The binder covered a surface built mostly from the strands of its target, an N-acetyltransferase domain-containing protein, together with neighboring loops and a stretch near the C-terminus. This surface mixed hydrophobic side chains with histidines and charged groups. The binder was a nanobody (VHH) of 122 residues.

Target sequence: MTEYKDSLAESFKAGVTTVRNDKFHRYELHVDGELAVISQFLDKPGHIDFIHTETKPQFNGQGLAKVLAHFALDDVVASGKRIIPHCPYIAAYLKKHEGYEQDVDWPAEMPVGEPDNE

Starting nanobody: QVQLQESGGGLVQPGGSLRLSCSASGSISSFVLVGWYRQALGKQRELVANISSGGSAFYIDSVKGRFTISRDNAKNMVYLQMNSLKPEDTAVYFCNAVKLAEDGFGPPKEYWGQGTQVTVSS

Residues were numbered sequentially along each chain, not by an antibody convention. All structures and outcomes described here were computed, and none was measured at the bench.

In the starting model, the nanobody's CDR2 lay against target H86 and the stretch from D105 to M110, while CDR3 reached across to target F24, R26, Q40 and their neighbors. Each round edited the template, meaning the best design up to that point, and was compared with it.

## Round 1: S56K/P108L

The pair S56K/P108L was predicted to boost binding. In CDR2, S56 had hydrogen bonded to target H86. The lysine gave up that bond but stayed against target P107 and reached target E109, forming a salt bridge. In CDR3, the leucine kept the proline's contact with target I51 and exchanged target H25 for Q40. Elsewhere, binder F105 gained contacts with target A36 and V37, while binder E110 lost its salt bridge to target K44. Either edit could have supplied the gain, and both entered the template.

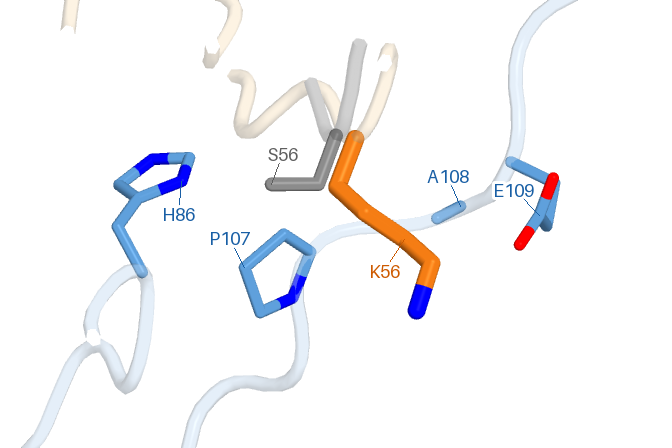
S56K near target H86, P107, A108 and E109, with the old side chain in gray, the new one in orange and target residues in blue. Each close-up shows one of several predicted models, with close polar atoms joined by dashes; the text goes by what most predictions agree on, which may be fewer bonds.

## Round 2: F105I

With F105I in CDR3, the nanobody was expected to be a much weaker binder. The phenylalanine had rested against target L35, A36, V37, I38, E54, T55 and K56, with its backbone hydrogen bonded to target R26. The isoleucine variant could not be placed reliably on the target. A short, branched side chain probably could not fill the space of a flat ring.

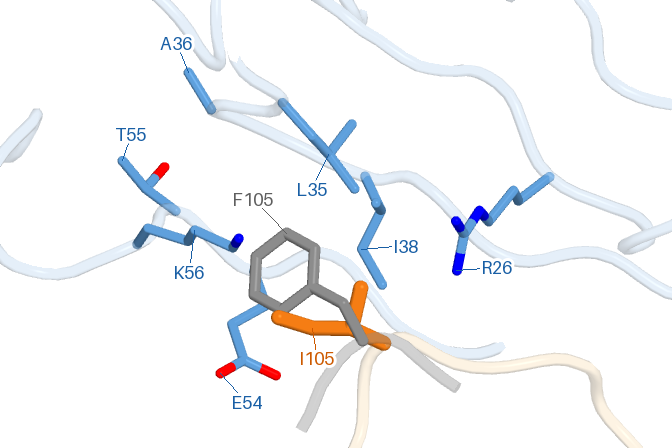
F105I beside target R26, L35, A36, I38, E54, T55 and K56.

## Round 3: S29N

S29N left predicted binding essentially unchanged. This CDR1 serine only grazed target E118, and the asparagine found no lasting partner, as suited a position at the margin of the interface. The template kept its serine.

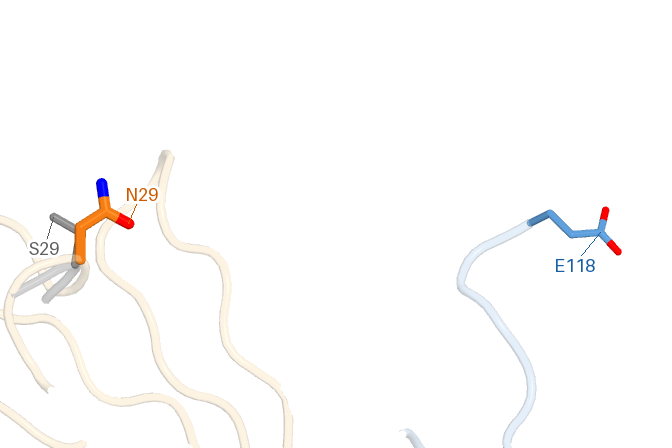
S29N and target E118.

## Round 4: E110D

E110D was predicted to destabilize the complex severely. In this template the CDR3 glutamate only brushed target L42, and the aspartate made no consistent contact. The nanobody shifted on the target, and its V32 lost touch with target I51. Since the charge was preserved, side-chain length seemed to matter, although so faint a contact did not explain so large a loss.

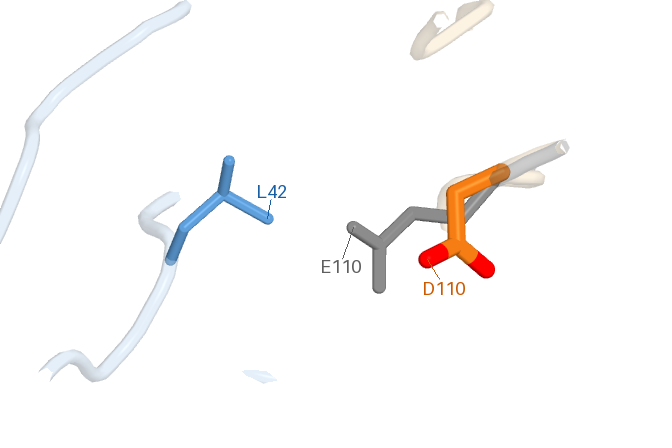
E110D next to target L42.

## Round 5: N50R/L100I

The N50R/L100I variant was predicted to bind worse. N50, in CDR2, had hydrogen bonded to target D49 and H86. Arginine lay against both and formed a salt bridge with D49, but the original hydrogen bonds were gone, as was the contact between binder S52 and target H86. In CDR3, isoleucine met target H52 as leucine had. A compact amide may have suited this polar site better than a long cation, but the two edits were not separated, and both were dropped.

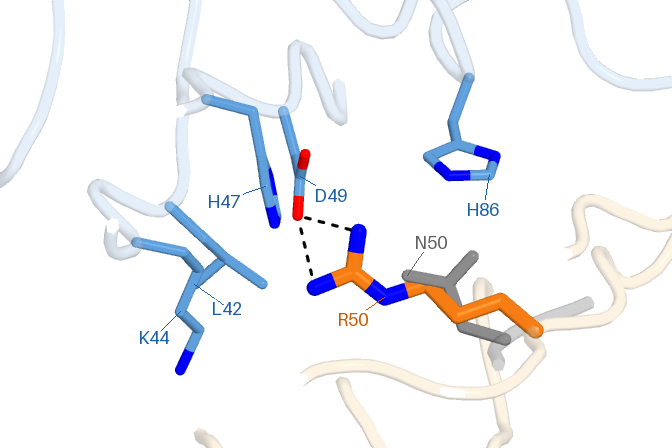
N50R among target L42, K44, H47, D49 and H86.

## Round 6: N50Y/S52Q

N50Y/S52Q was predicted to diminish binding sharply, and no dependable model of the complex emerged. Both CDR2 residues had touched target H86, with N50 also bonding to target D49. Enlarging them together plausibly crowded the histidine, though the fault could have lain with either.

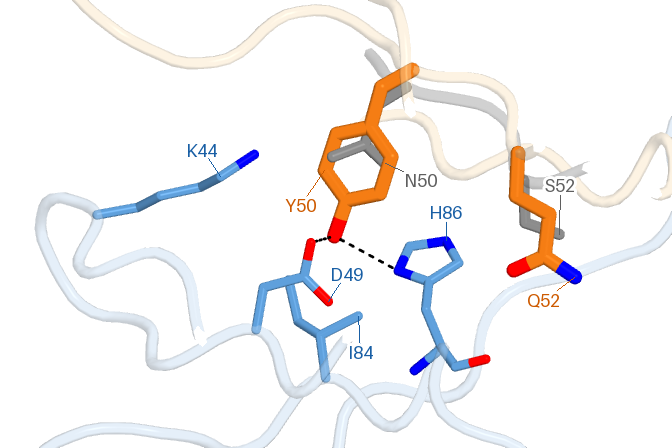
N50Y/S52Q with target K44, D49, I84 and H86.

## Round 7: K56Y/F58W

Introducing K56Y/F58W into CDR2 gave what was expected to be a weaker binder. The tyrosine stayed against target P107 and E109 and made a backbone hydrogen bond to target H86, but could not keep the lysine's salt bridge with E109. Tryptophan retained the phenylalanine's contacts with target H47, I84 and D105 and added target P107. The lost charge pair and the extra bulk were both possible causes.

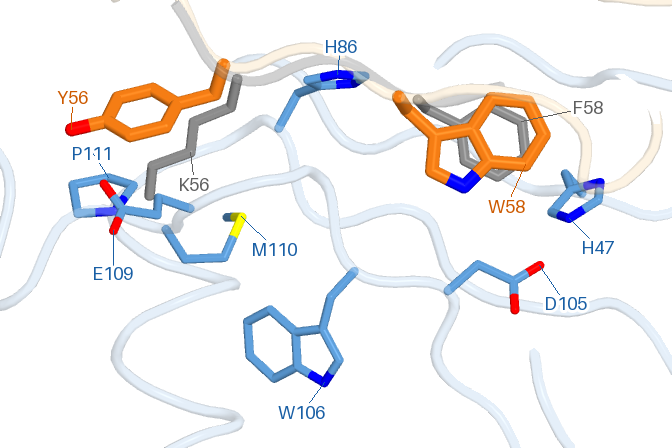
K56Y/F58W near target H47, H86, D105, W106, E109, M110 and P111.

## Round 8: F58W

On its own, F58W was also predicted to bind worse. The tryptophan again added target P107 to the contacts with H47, I84 and D105, so no lost contact accounted for the result. The larger ring may have fitted awkwardly, and it could have caused at least part of the decline in round 7. The template retained F58.

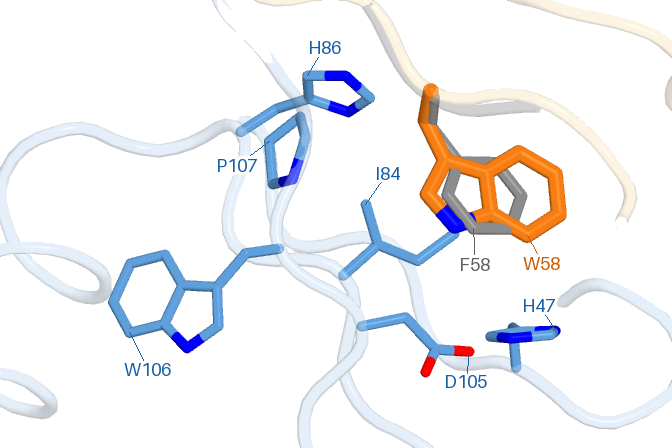
F58W against target H47, I84, H86, D105, W106 and P107.

## Round 9: L33S

L33S was predicted to destabilize the complex. The CDR1 leucine had touched target I51 and H86, whereas serine reached neither and only skimmed target L42. Farther away, binder G106 lost its backbone hydrogen bond to target Q40. The leucine probably provided hydrophobic filling that a small polar residue could not.

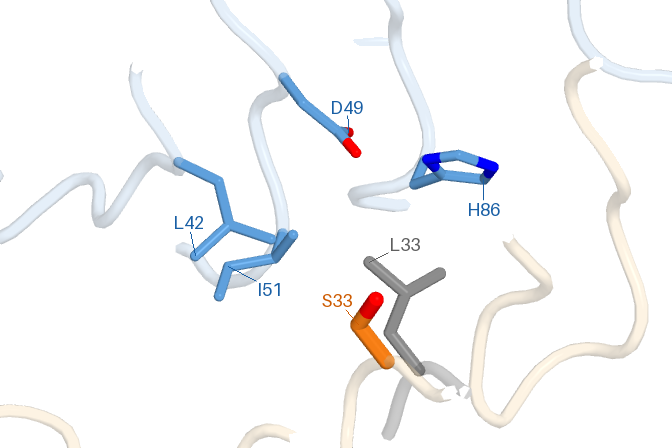
L33S with target L42, D49, I51 and H86.

## Round 10: L100Y/G104S

Two CDR3 edits, L100Y/G104S, were together predicted to diminish binding. Tyrosine kept the leucine's contact with target H52 and added a hydrogen bond to it. Serine bonded to target E54, which the glycine had hardly reached. Binder F105, however, lost contact with target V37. The new bonds may not have repaid the cost of stripping water from polar groups or of restricting a flexible glycine. Neither edit was kept.

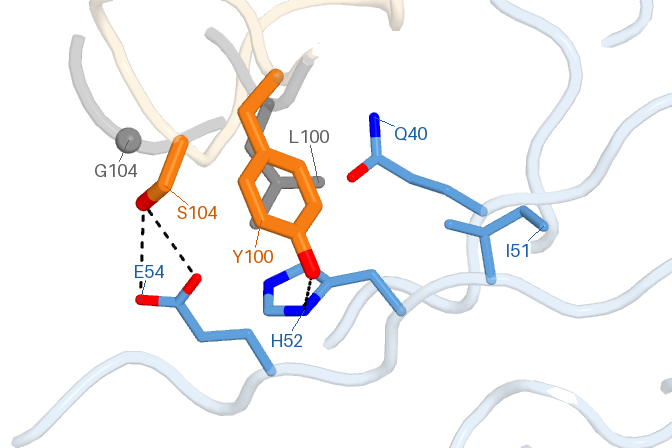
L100Y/G104S beside target Q40, I51, H52 and E54.

## Round 11: S52D

S52D was predicted to stabilize the complex. The CDR2 serine had simply rested against target H86, and the aspartate kept that contact while adding a hydrogen bond. Binder K56 also gained contact with target A108. A carboxylate is a good acceptor for a histidine NH group, which probably explained the benefit. D52 joined the template.

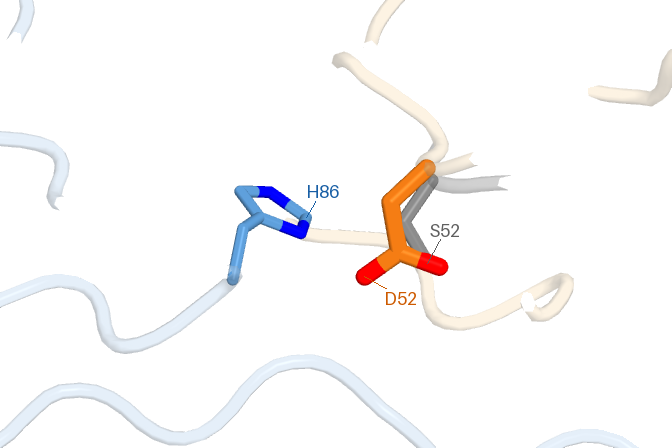
S52D facing target H86.

## Round 12: G55L/F58V

The nanobody carrying G55L/F58V in CDR2 was predicted to bind better. Like the glycine before it, L55 made only glancing contact around target A108 and M110. Valine kept target I84, gained P107 and released H47 and D105. Binder L47, in the framework, now met target H47, while binder Y37 and V98 regained target K44 and L42, respectively. A smaller residue at position 58 may have let the framework settle closer, consistent with the loss seen for tryptophan, but the leucine's share was unknown. Both edits were carried forward.

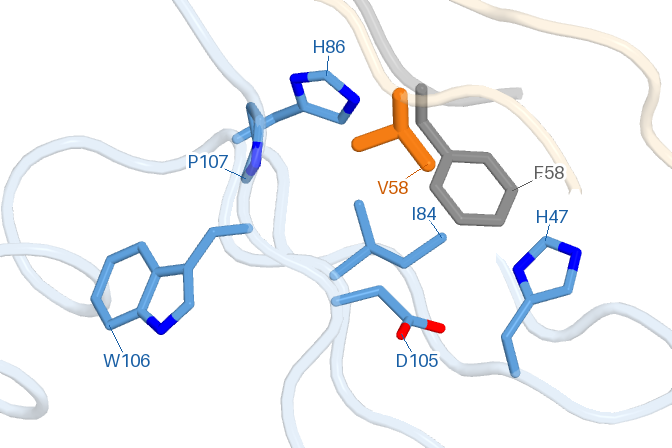
F58V near target H47, I84, H86, D105, W106 and P107.

## Round 13: L33F/G106Y

L33F/G106Y was expected to yield a far weaker binder, and its placement on the target was uncertain. L33 in CDR1 had lain against target H86, and the backbone of G106 in CDR3 had bonded to target Q40. Either new ring might have been too bulky for such a close approach, and tyrosine would also have restricted the loop's backbone.

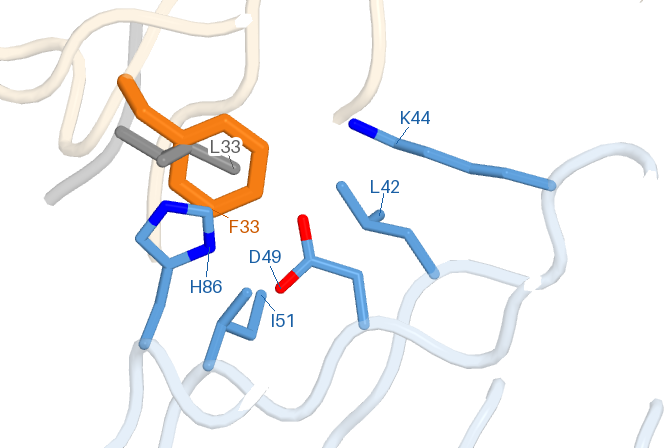
L33F among target L42, K44, D49, I51 and H86.

## Round 14: A57Y/F105Y

For A57Y/F105Y, the prediction was diminished binding. In CDR2, Y57 preserved the main-chain hydrogen bond to target A108 and added contacts from A108 to M110. In CDR3, Y105 kept the backbone bond to target R26 and hydrogen bonded to target E54, but lost target L35 and T55. Its hydroxyl may have drawn the ring out of position, although Y57 could also have been responsible. The template was unchanged.

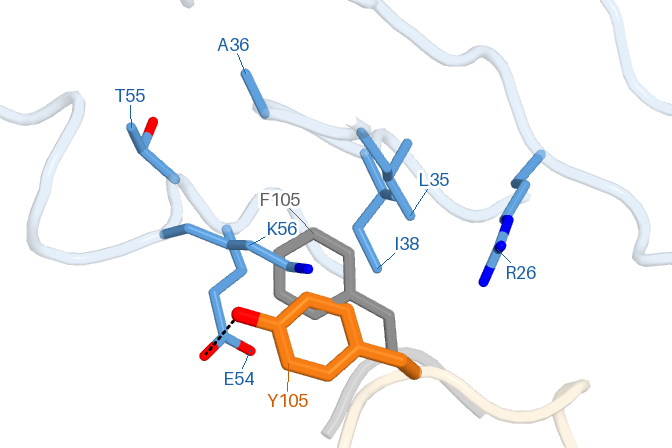
F105Y beside target R26, L35, A36, I38, E54 and K56.

## Round 15: K56S

Restoring the original serine with K56S was predicted to destabilize the complex. Serine still touched target P107 and A108 but fell short of E109. The lysine showed no salt bridge in this template, so its advantage probably came from its reach, perhaps aided by a looser attraction to the glutamate. This suggested that it had contributed to the gain in round 1.

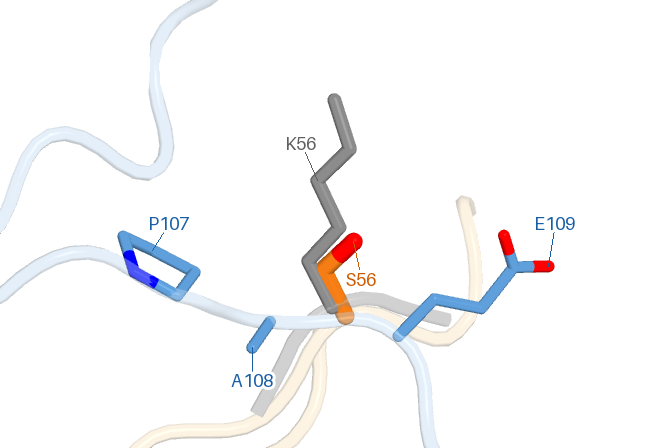
K56S alongside target P107, A108 and E109.

## Round 16: L108R

The L108R variant was predicted to bind about as well as the template. In CDR3, arginine kept the leucine's contacts with target Q40 and I51, added target H25 and L42, and hydrogen bonded to the backbone of target F41. The backbone bond from binder G106 to target Q40 gave way to bonds from binder G104 and R108. The wider network brought no evident benefit, and leucine stayed.

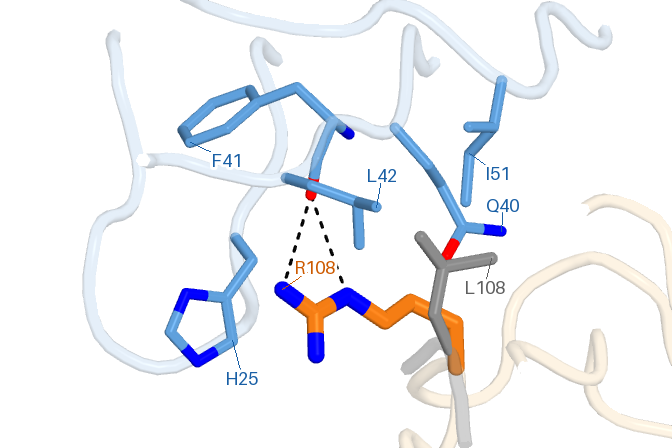
L108R with target H25, Q40, F41, L42 and I51.

## Round 17: F105L

F105L was predicted to bind far worse. The backbone hydrogen bond to target R26 survived, but the contacts with target L35, I38, E54, T55 and K56 all disappeared. Taken with round 2, this implied that hydrophobicity alone was insufficient and that the site needed the size and shape of the ring.

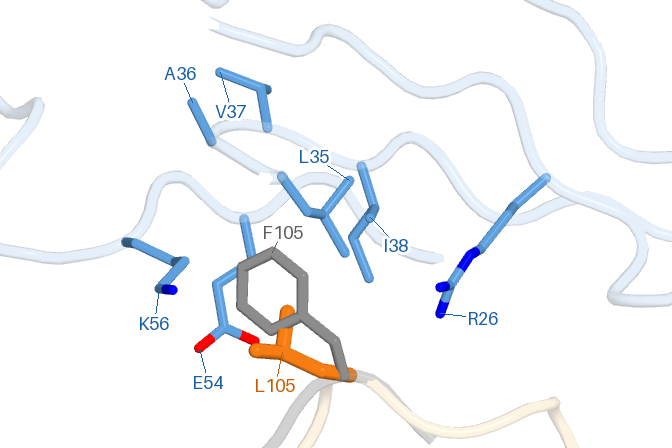
F105L near target R26, L35, A36, V37, I38, E54 and K56.

## Round 18: E110F

A large drop in predicted binding followed E110F. In this template the glutamate formed a salt bridge with target K44, which phenylalanine exchanged for contact with target L42. Binder V32, Y37 and L47 also lost their respective contacts with target I51, K44 and H47. Since aspartate had fared badly too, the position appeared to need both the charge and the length of glutamate.

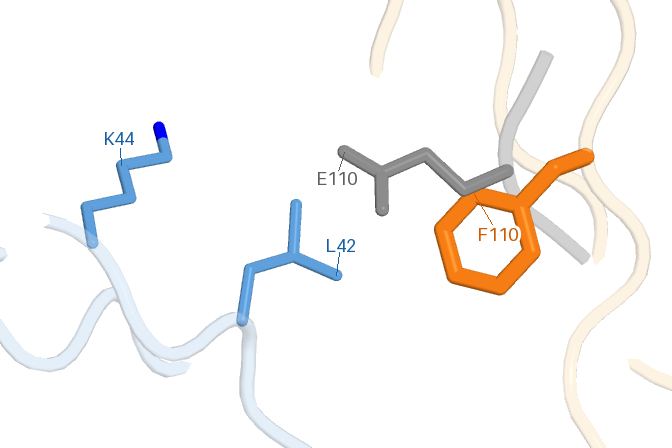
E110F next to target L42 and K44.

## Round 19: D52I/P107R

D52I/P107R was predicted to destabilize the complex greatly, leaving no trustworthy binding arrangement. Isoleucine could not reproduce the hydrogen bond from binder D52 to target H86. Arginine replaced a CDR3 proline that had leaned on target F24 and may have held the loop in shape. Either change could have been decisive, and both were discarded.

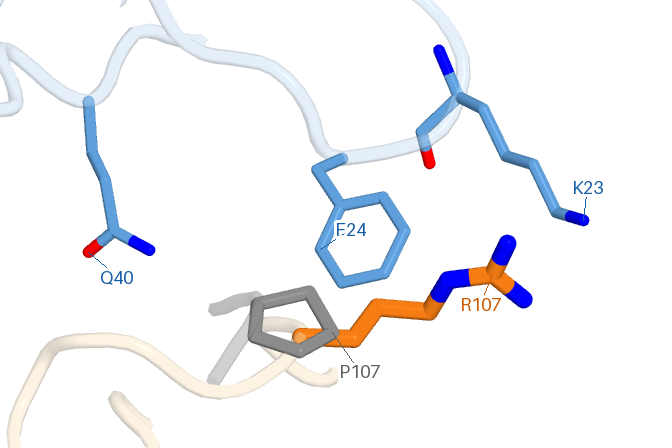
P107R beside target K23, F24 and Q40.

## The resulting design and the target's preferences

The best design was the template from round 12, carrying S52D/G55L/K56/V58/L108 in place of the starting residues. It was predicted to bind far better than the starting nanobody, and its interface was modelled with confidence.

Final nanobody: QVQLQESGGGLVQPGGSLRLSCSASGSISSFVLVGWYRQALGKQRELVANIDSGLKAVYIDSVKGRFTISRDNAKNMVYLQMNSLKPEDTAVYFCNAVKLAEDGFGPLKEYWGQGTQVTVSS

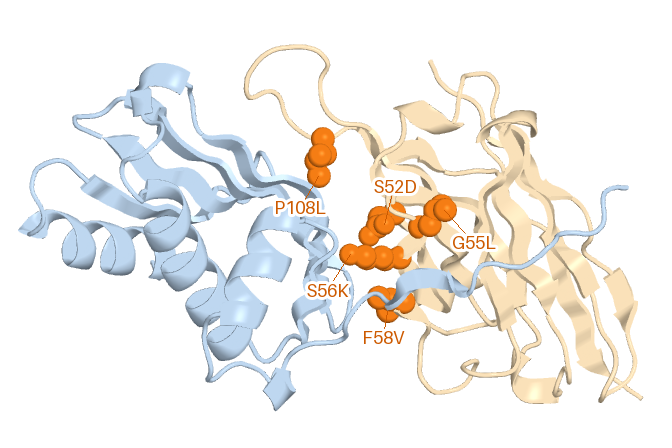
The whole final complex, with the target in pale blue, the binder in pale orange and side chains that differ from the start as orange spheres.

In CDR3, the predictions favored phenylalanine at binder position 105, lying against target L35, I38 and E54 to K56, and glutamate at 110, within reach of target K44. Around target H86 they favored compact polar groups, binder N50 and D52, supported by the hydrophobic L33. Lysine suited binder position 56, near target E109. Valine at 58, against target I84 and P107, was favored in combination with L55.

Binder position 108 accepted leucine or arginine, and position 29 serine or asparagine. Binder A57 and G106 provided backbone hydrogen bonds, and binder L100 and P107 provided nonpolar contacts, but these were changed only in pairs, so their individual needs remained uncertain.

The predictions argued against aliphatic residues at binder position 105, a shorter or uncharged residue at 110, serine at 33 or 56, tryptophan at 58 and, less certainly, added bulk around target H86. Extra contacts often brought no predicted gain, and this surface appeared to favor side chains whose size and polarity matched each site.